# Side-chain substitutions in a minibinder against a Micromonospora DUF2750 protein

A surface that mixes oily and polar groups poses a problem of balance, because a binder must cover the former while replacing the water it strips from the latter. The site examined here, on a DUF2750 domain-containing protein from Micromonospora, spread such a mixture over helices, strands and loops. All structures and binding effects described below were predicted by computation, and none was measured.

Target sequence: MTVSAAHSAAFRSEAPAAGRVWTLLENDGSYIAPHKPDGSRAMPFWSLRSRAQRVVEQVPAYNGLEIVSMPFDQWLRDFVPWLAEQGVLIGVNWSGERATGYDVSPQDMLGWFTGLEGSSSPTAAID

Starting design, a 64-residue minibinder: MRKFTKEDLEEARRRFPEIKIEQLSDSDDEEPLFKVEFEGKTFWKTREGLKNFIEDYARKKAKQ

Computed backbone of the complex, before any changes:
């Protein structure tokens, strides 16, 4: 299992248990939403505050940014579907000095938590 | 100190129609989210971030 796959699996268990998700604010009060090389945008979310804290400390581009959180239920019910409408991806527990990890479609994210995921694991895919 | 209320949001919409503001959730939630479209750019802001943006914009308009 890769580090990114492990962090994705951890998000699925940790975020509902914590009841919150964490992300970062820019100095202008906006949630970070960096552009990917293909031009799409991704918003990172962390399943524990400590995961976000490590990234703020390790990644120069994120040094000094404010860690904020929102209720997991509100995030899943309201924000995730809204991002789906906008074509914005969700970064999952990005880690390391380059803040890397899986970026998941909001539609797939909804599938993780609506209790009816079935075989949505990417490592179990027939590919 | 002062919370940015629903009334403040409605006033901002009236004063500055060029700033498109969509509130994602009810304003009484702990961390409501706002989508702000302005000058062809999109931002997702906290309540405090939106308040500061509106206040800064109002100051700029007063200098014109």
């Amino acid at each position: 299992m890769t580090v990114s796959a492990a962090h994705s699996a951890a998000f699925r268990s940790e975020a509902p248990a914590a009841g919150r998700v964490w992300t970062l604010l820019e100095n202008d009060g906006s949630y970070i939403a960096p552009h990917k090389p293909d031009g799409s945008r991704a918003m990172p979310f962390w399943s524990l505050r400590s995961r976000a804290q490590r990234v703020v400390e390790q990644v120069p581009a994120y040094n000094g940014l404010e860690i904020v959180s929102m209720p997991f239920d509100q995030w899943l019910r309201d924000f995730v579907p809204w991002l789906a409408e906008q074509g914005v991806l969700i970064g999952v527990n990005w880690s390391g000095e380059r803040a890397t990890g899986y970026d998941v479609s909001p539609q797939d994210m909804l599938g993780w938590f609506t209790g009816l995921e079935g075989s949505s694991s990417p490592t179990a895919a027939i590919d | 100190m002062r919370k940015f209320t629903k009334e403040d949001l409605e006033e901002a919409r009236r004063r500055f129609p060029e700033i498109k503001i969509e509130q994602l959730s009810d304003s009484d939630d702990e961390e409501p989210l706002f989508k702000v479209e302005f000058e062809g750019k999109t931002f997702w802001k906290t309540r405090e971030g939106l308040k500061n943006f509106i206040e800064d914009y109002a100051r700029k308009k007063a200098k014109q």

Each mutant was made from and compared with the baseline, the best design up to that point, which was initially the starting design. Substitutions always refer to the binder.

## 1. Phe43Leu/Lys45Met

Of the baseline and the Phe43Leu/Lys45Met mutant, the baseline was by far the better predicted binder. On the binder's third strand, Lys45 had formed a salt bridge with target Asp28 and hydrogen bonds to the Asp28 backbone and Ser30, whereas Phe43 only grazed that loop. The mutant could not be placed reliably. Methionine lacks lysine's charged amino group, a plausible cause of the loss, although neither substitution was tested alone.

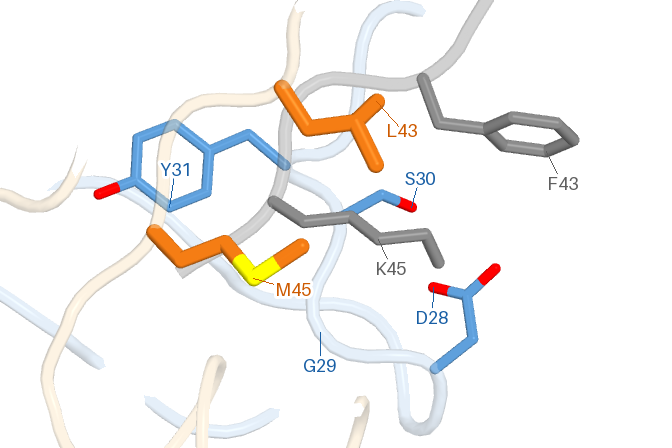
Phe43Leu/Lys45Met near target Asp28, Gly29, Ser30 and Tyr31, with old side chains in gray, new ones in orange and target residues in blue. Each close-up shows one of several predicted models, with close polar atoms joined by dashes; the text follows the consensus of the predictions, so the two can differ.

## 2. Leu33Pro/Trp44Gln

Modeling suggested that, upon Leu33Pro/Trp44Gln, the binder lost much of its affinity. Trp44 had paired its backbone with target Tyr31, hydrogen-bonded to Gln86 and lain against Ala33, Arg41, Met43, Trp82, Gln86 and Val88. Binder Leu33, on the second strand, had covered target Tyr31 and Phe79. No dependable complex emerged. Glutamine offers little of tryptophan's nonpolar surface and proline disrupts strands, so either could have been responsible.

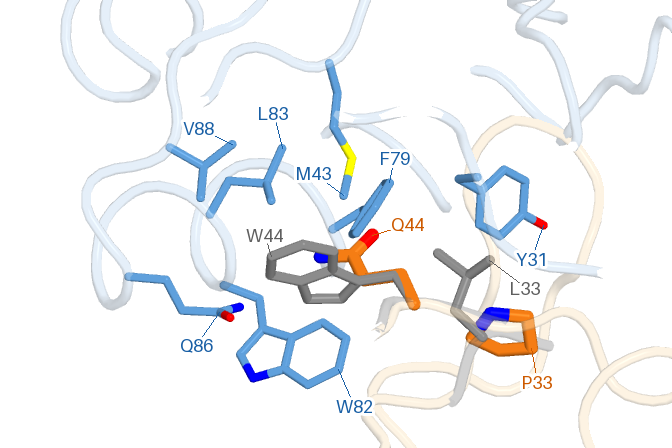
Leu33Pro/Trp44Gln, overlaid on the baseline pose, with target Tyr31, Met43, Phe79, Trp82 and Gln86.

## 3. Lys35Ile/Trp44Asp

Against the target, Lys35Ile/Trp44Asp made for a far worse predicted binder. Lys35, on the second strand, had rested against target Trp82 and Gln86, as had binder Trp44. The mutant's position was uncertain, but aspartate would have brought a charge to a largely nonpolar patch, where shedding its water was probably costly. The share due to Lys35Ile was unresolved.

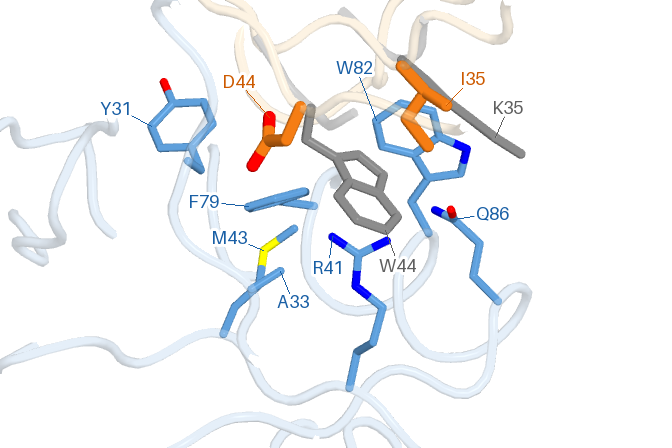
Lys35Ile/Trp44Asp, overlaid on the baseline pose, with target Ala33, Arg41, Met43, Trp82 and Gln86.

## 4. Leu24His

Between the baseline and the Leu24His mutant, the prediction strongly favored the baseline. Leu24, on the first strand, had leaned on target Asp78 and Trp82, and with histidine the binder found no well-defined pose. This single substitution suggested that an aliphatic side chain suited the target's indole ring better than a polar imidazole did.

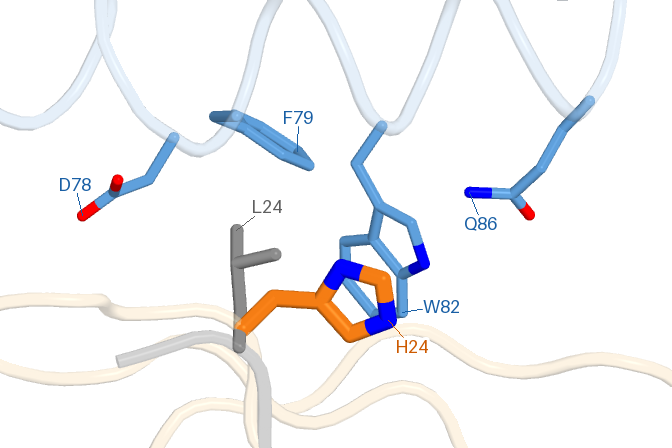
Leu24His, overlaid on the baseline pose, with target Asp78, Phe79, Trp82 and Gln86.

## 5. Lys35Leu

Upon Lys35Leu, the binder was predicted to lose affinity. Lysine had lain along target Trp82 and Gln86, while the contacts of leucine could not be assigned with confidence. Greater hydrophobicity did not help here, perhaps because a long, flexible chain with a polar tip suited the neighboring glutamine better than a shorter, branched one.

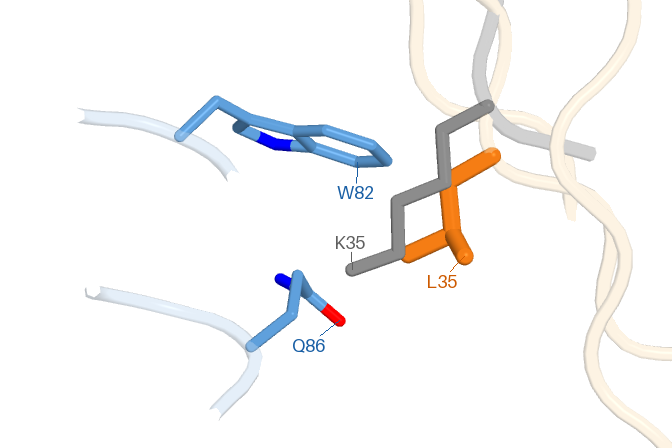
Lys35Leu beside target Trp82 and Gln86.

## 6. Lys35Ile/Trp44Ser

Lys35Ile/Trp44Ser made for a worse binder in the model. The side chains that had shared target Trp82 and Gln86 were again replaced, and no trustworthy pose resulted. The decline was milder than in mutant 3, which differed only at position 44. A small neutral residue therefore appeared less harmful than a carboxylate near target Ala33, Met43 and Val88.

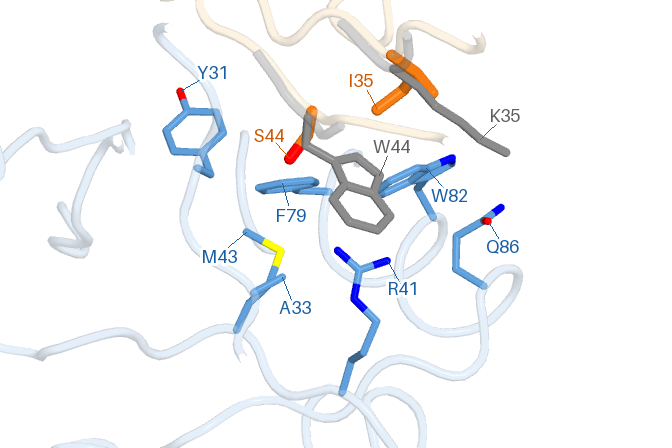
Lys35Ile/Trp44Ser with target Ala33, Arg41, Met43, Trp82 and Gln86.

## 7. Glu30Asp/Thr46Ser

Of the baseline and the Glu30Asp/Thr46Ser mutant, the baseline was expected to bind better. Both positions lay in loops. Glu30 had no persistent partner, whereas Thr46 had touched target Leu25 and Tyr31 and formed a main-chain hydrogen bond with Gly29. The new arrangement was unclear. Losing threonine's methyl group may have loosened the packing, although an effect of Glu30Asp could not be excluded.

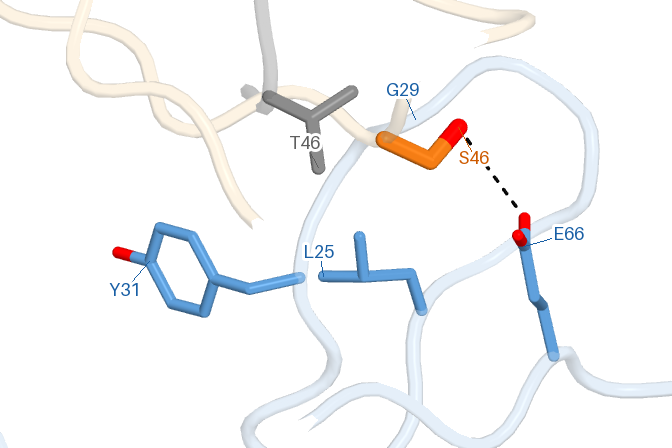
Thr46Ser with target Leu25, Gly29, Tyr31 and Glu66.

## 8. Leu24Pro/Glu30Asp

Modeling indicated a large loss of affinity upon Leu24Pro/Glu30Asp. No reliable structure of the complex was obtained. Proline lacks both a backbone amide hydrogen and leucine's reach, so it may have distorted the first strand and withdrawn contact from target Asp78 and Trp82. Glu30Asp was chemically the milder substitution, but again was not isolated.

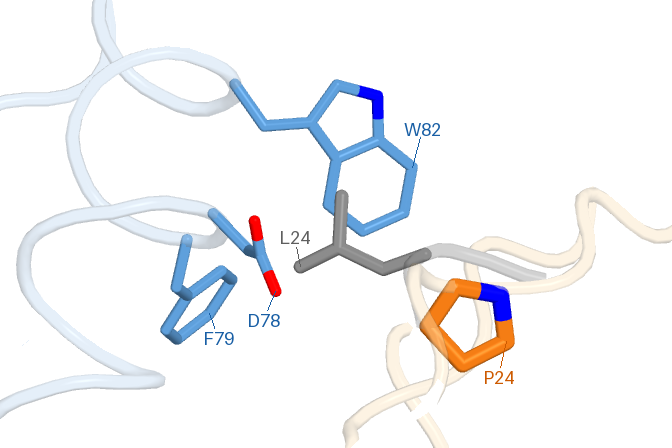
Leu24Pro, overlaid on the baseline pose, with target Asp78, Phe79 and Trp82.

## 9. Lys45Asn/Thr46Phe

Lys45Asn/Thr46Phe gave a much weaker predicted binder. Its placement was doubtful, leaving only the old contacts as a guide. Asparagine could not reproduce the salt bridge to target Asp28, and phenylalanine may have been too bulky for the space threonine had occupied against target Leu25 and Tyr31.

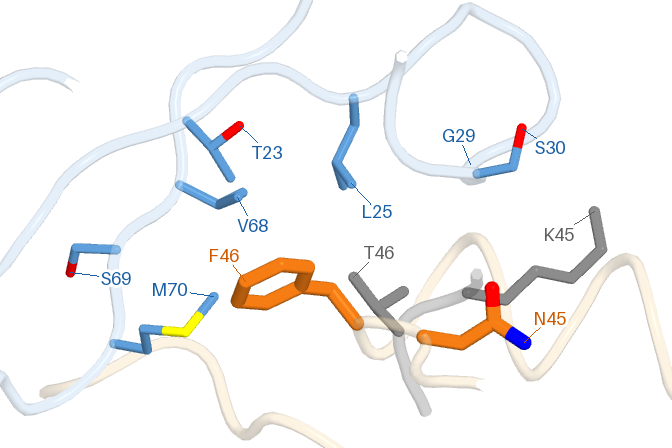
Lys45Asn/Thr46Phe with target Leu25, Gly29, Ser30, Val68 and Met70.

## 10. Leu24Ile/Thr46Pro

Between the baseline and the Leu24Ile/Thr46Pro mutant, the baseline had much the better computed binding. The mutant's binding mode remained undefined. Proline at position 46 could have disturbed the main-chain hydrogen bond to target Gly29, while isoleucine altered the shape presented to target Trp82. The two effects could not be separated.

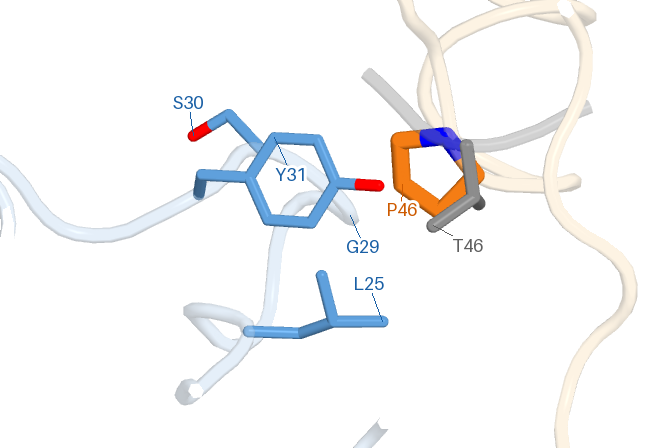
Thr46Pro with target Leu25, Gly29, Ser30 and Tyr31.

## 11. Ser25Met/Pro32Gly

Modeling suggested that, upon Ser25Met/Pro32Gly, the binder gained affinity, and this mutant became the baseline. Neither original residue had engaged the target consistently. Met25 now reached from the first strand to target Asp78 and Phe79, and the backbone of binder Gly32, in a loop, hydrogen-bonded to target Tyr31. Added nonpolar contact and a less constrained loop may both have contributed.

Other contacts shifted too. Binder Leu24 gained a backbone hydrogen bond to target Trp82 and contact with Gln86, and binder Glu31 met target Val68. Binder Lys35 and Trp44 no longer rested on target Trp82.

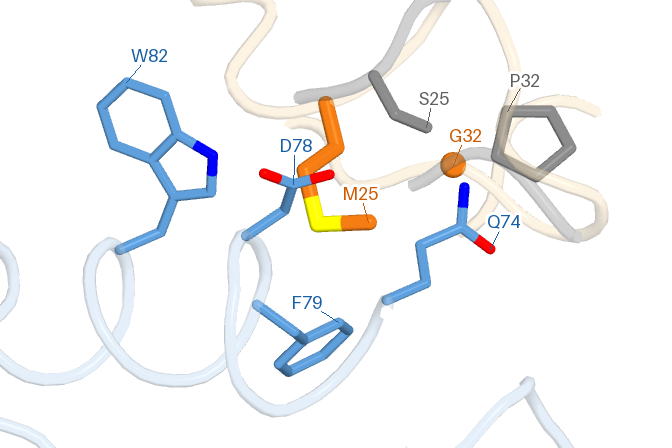
Ser25Met/Pro32Gly with target Gln74, Asp78, Phe79 and Trp82.

## 12. Thr42Trp/Gly49Asn

Thr42Trp/Gly49Asn made for a far worse predicted binder. On the third strand, Thr42 had made a backbone hydrogen bond to target Arg41, while binder Gly49, in the second helix, had just brushed target Asp28 and Gly29. The mutant could not be positioned with any certainty. Both substitutions added bulk close to the target, so crowding at either site was plausible.

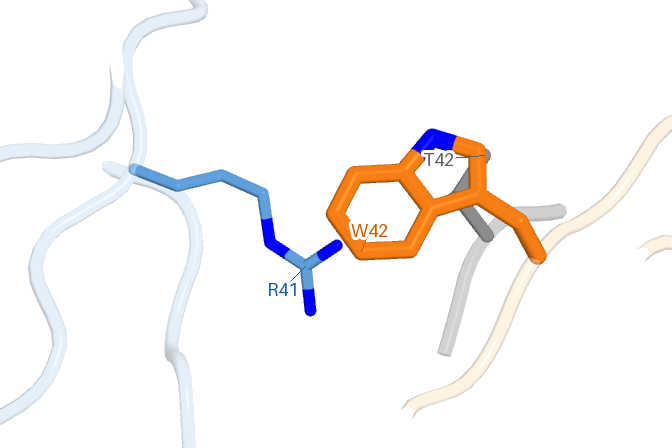
Thr42Trp beside target Arg41.

## 13. Phe43Lys

Of the baseline and the Phe43Lys mutant, the better predicted binder was the mutant, which was carried forward. Phenylalanine had made only glancing contact with target Asp28 and Ser30. Lysine formed salt bridges with target Glu26 and Asp28 and lay against Ser30. The gain belonged to this substitution alone and probably reflected a positive charge meeting an acidic patch that had little to offer a phenyl ring.

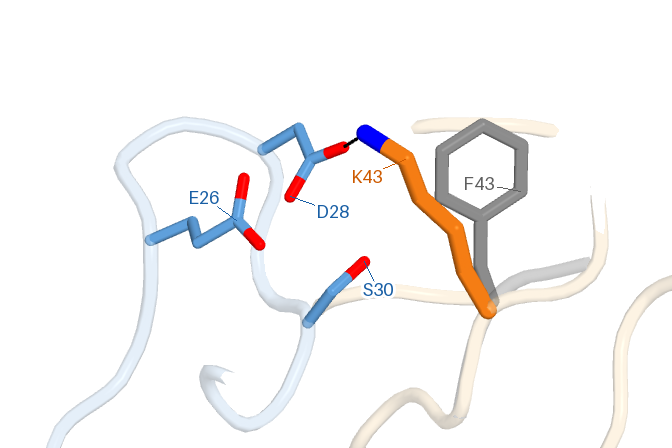
Phe43Lys with target Glu26, Asp28 and Ser30.

## 14. Asp26Ser/Gly49Ser

Upon Asp26Ser/Gly49Ser, the computed affinity fell sharply. Binder loop position 26 had no lasting target contact before or after. Ser49 pressed against target Gly29 and hydrogen-bonded to its backbone, but the main-chain bond between binder Thr46 and that glycine disappeared. Together with mutant 12, this suggested that a side chain at position 49 hindered close approach to the target loop, although both mutants carried a second substitution.

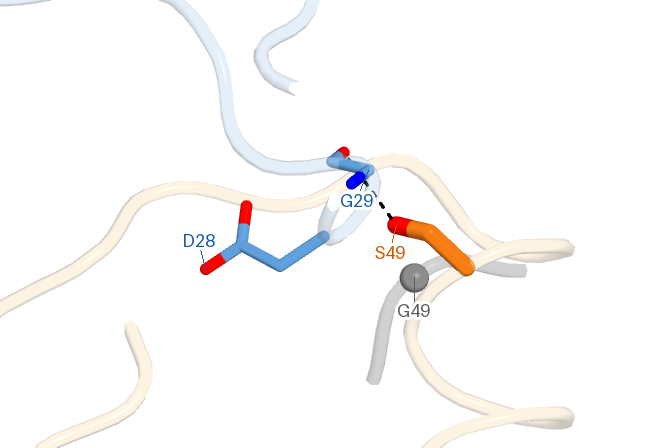
Gly49Ser beside target Asp28 and Gly29.

## 15. Glu48Arg

Glu48Arg made for an essentially unchanged binder in the prediction and was not kept. Glu48, in the second helix, had no regular partner on the target, whereas arginine formed a salt bridge with target Glu66. The new contact did not explain the neutral result. The costs of desolvating and ordering the side chains may have offset the attraction.

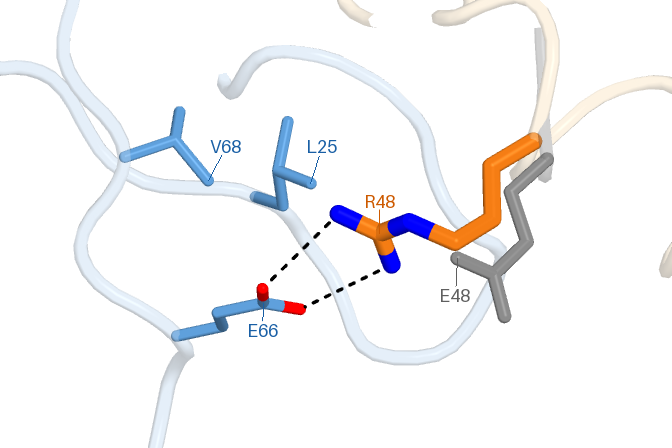
Glu48Arg with target Leu25, Glu66 and Val68.

## 16. Ser27Thr/Glu30Val

Between the baseline and the Ser27Thr/Glu30Val mutant, the mutant was predicted to bind far better, and it became the baseline. Ser27 had scarcely reached target Gln74, whereas threonine lay against it and formed a hydrogen bond. In the same binder loop, Glu30 had by now come to rest on target Pro71, and valine instead met Met70, Gln74 and Phe79. Exchanging a carboxylate for a nonpolar group probably suited this patch, although neither substitution could be credited alone.

Elsewhere, binder Met25 gained contact with target Trp82, binder Asp29 met target Pro71, and binder Trp44 recovered a hydrogen bond to target Gln86.

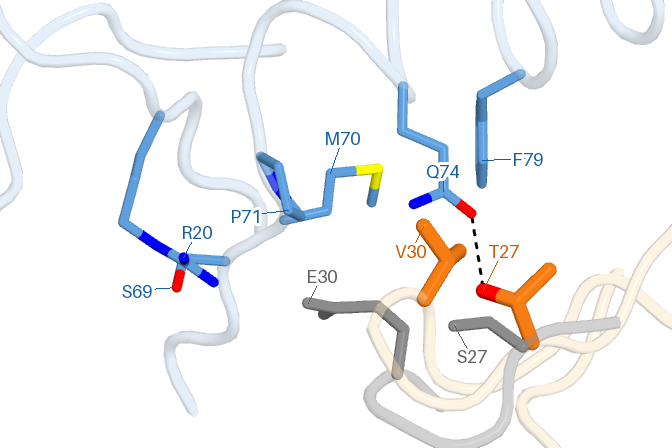
Ser27Thr/Glu30Val with target Met70, Pro71, Gln74 and Phe79.

## 17. Leu24His

Modeling suggested that, upon Leu24His in this newer baseline, the binder lost affinity. Histidine still touched target Trp82 and hydrogen-bonded to it, but lacked leucine's backbone bond to that residue and its contact with Gln86. Binder Met25 lost target Trp82, binder Val30 lost target Phe79, and binder Trp44 lost its hydrogen bond to target Gln86. Binder Lys35 regained target Trp82, and binder Glu31 touched target Val68 but approached the like charge of Glu66. The penalty was smaller than in mutant 4, perhaps because the broader interface better tolerated a poor fit.

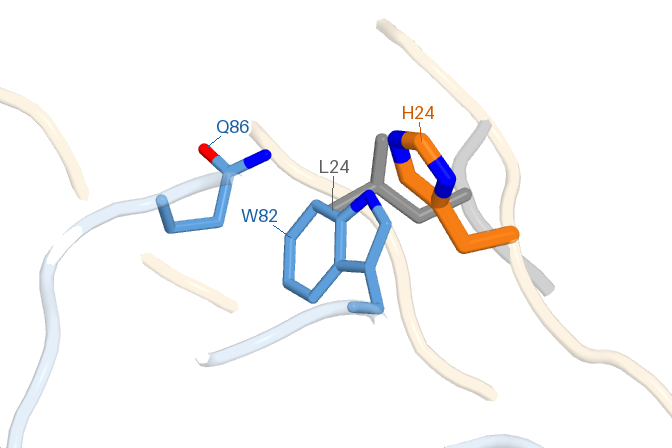
Leu24His beside target Trp82 and Gln86.

## The best design and the preferences of the site

The best design overall was mutant 16, which carried Ser25Met/Ser27Thr/Glu30Val/Pro32Gly/Phe43Lys. It was predicted to bind far better than the starting design, and its interface was modeled with confidence.

Final sequence: MRKFTKEDLEEARRRFPEIKIEQLMDTDDVEGLFKVEFEGKTKWKTREGLKNFIEDYARKKAKQ

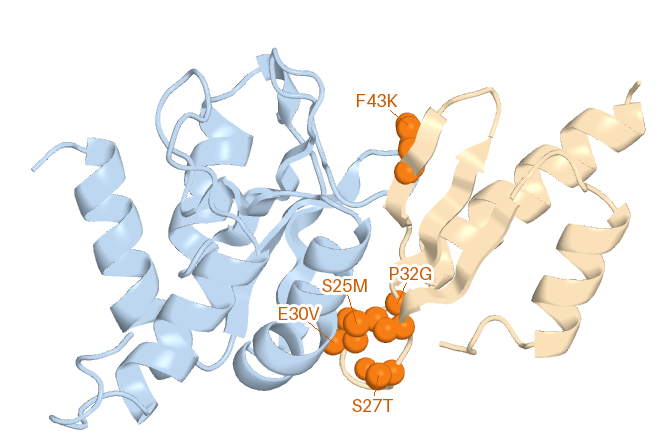
The whole final complex, with the target in pale blue, the binder in pale orange and side chains that differ from the start as orange spheres.

Along the target segment from Leu25 to Tyr31, the predictions favored backbone hydrogen bonding supported by complementary charge. Binder Lys43 and Lys45 faced the acidic patch of target Glu26 and Asp28, while the backbones of binder Gly32, Trp44 and Thr46 engaged target Gly29 or Tyr31. Binder Trp44 also supplied a large aromatic surface for target Ala33, Met43 and Val88.

Across the target surface from Met70 to Gln86, the predictions favored designs with nonpolar side chains at binder positions 24, 25, 30 and 33, namely leucine, methionine, valine and leucine. Binder Thr27 and Lys35 provided polar partners for target Gln74 and Gln86, respectively.

The predictions disfavored histidine at binder position 24 and leucine at 35. On the less direct evidence of paired substitutions, they also disfavored proline at 24, 33 or 46, a smaller polar or acidic residue at 44, loss of the charge at 45, serine or phenylalanine at 46, and added bulk at 42 or 49.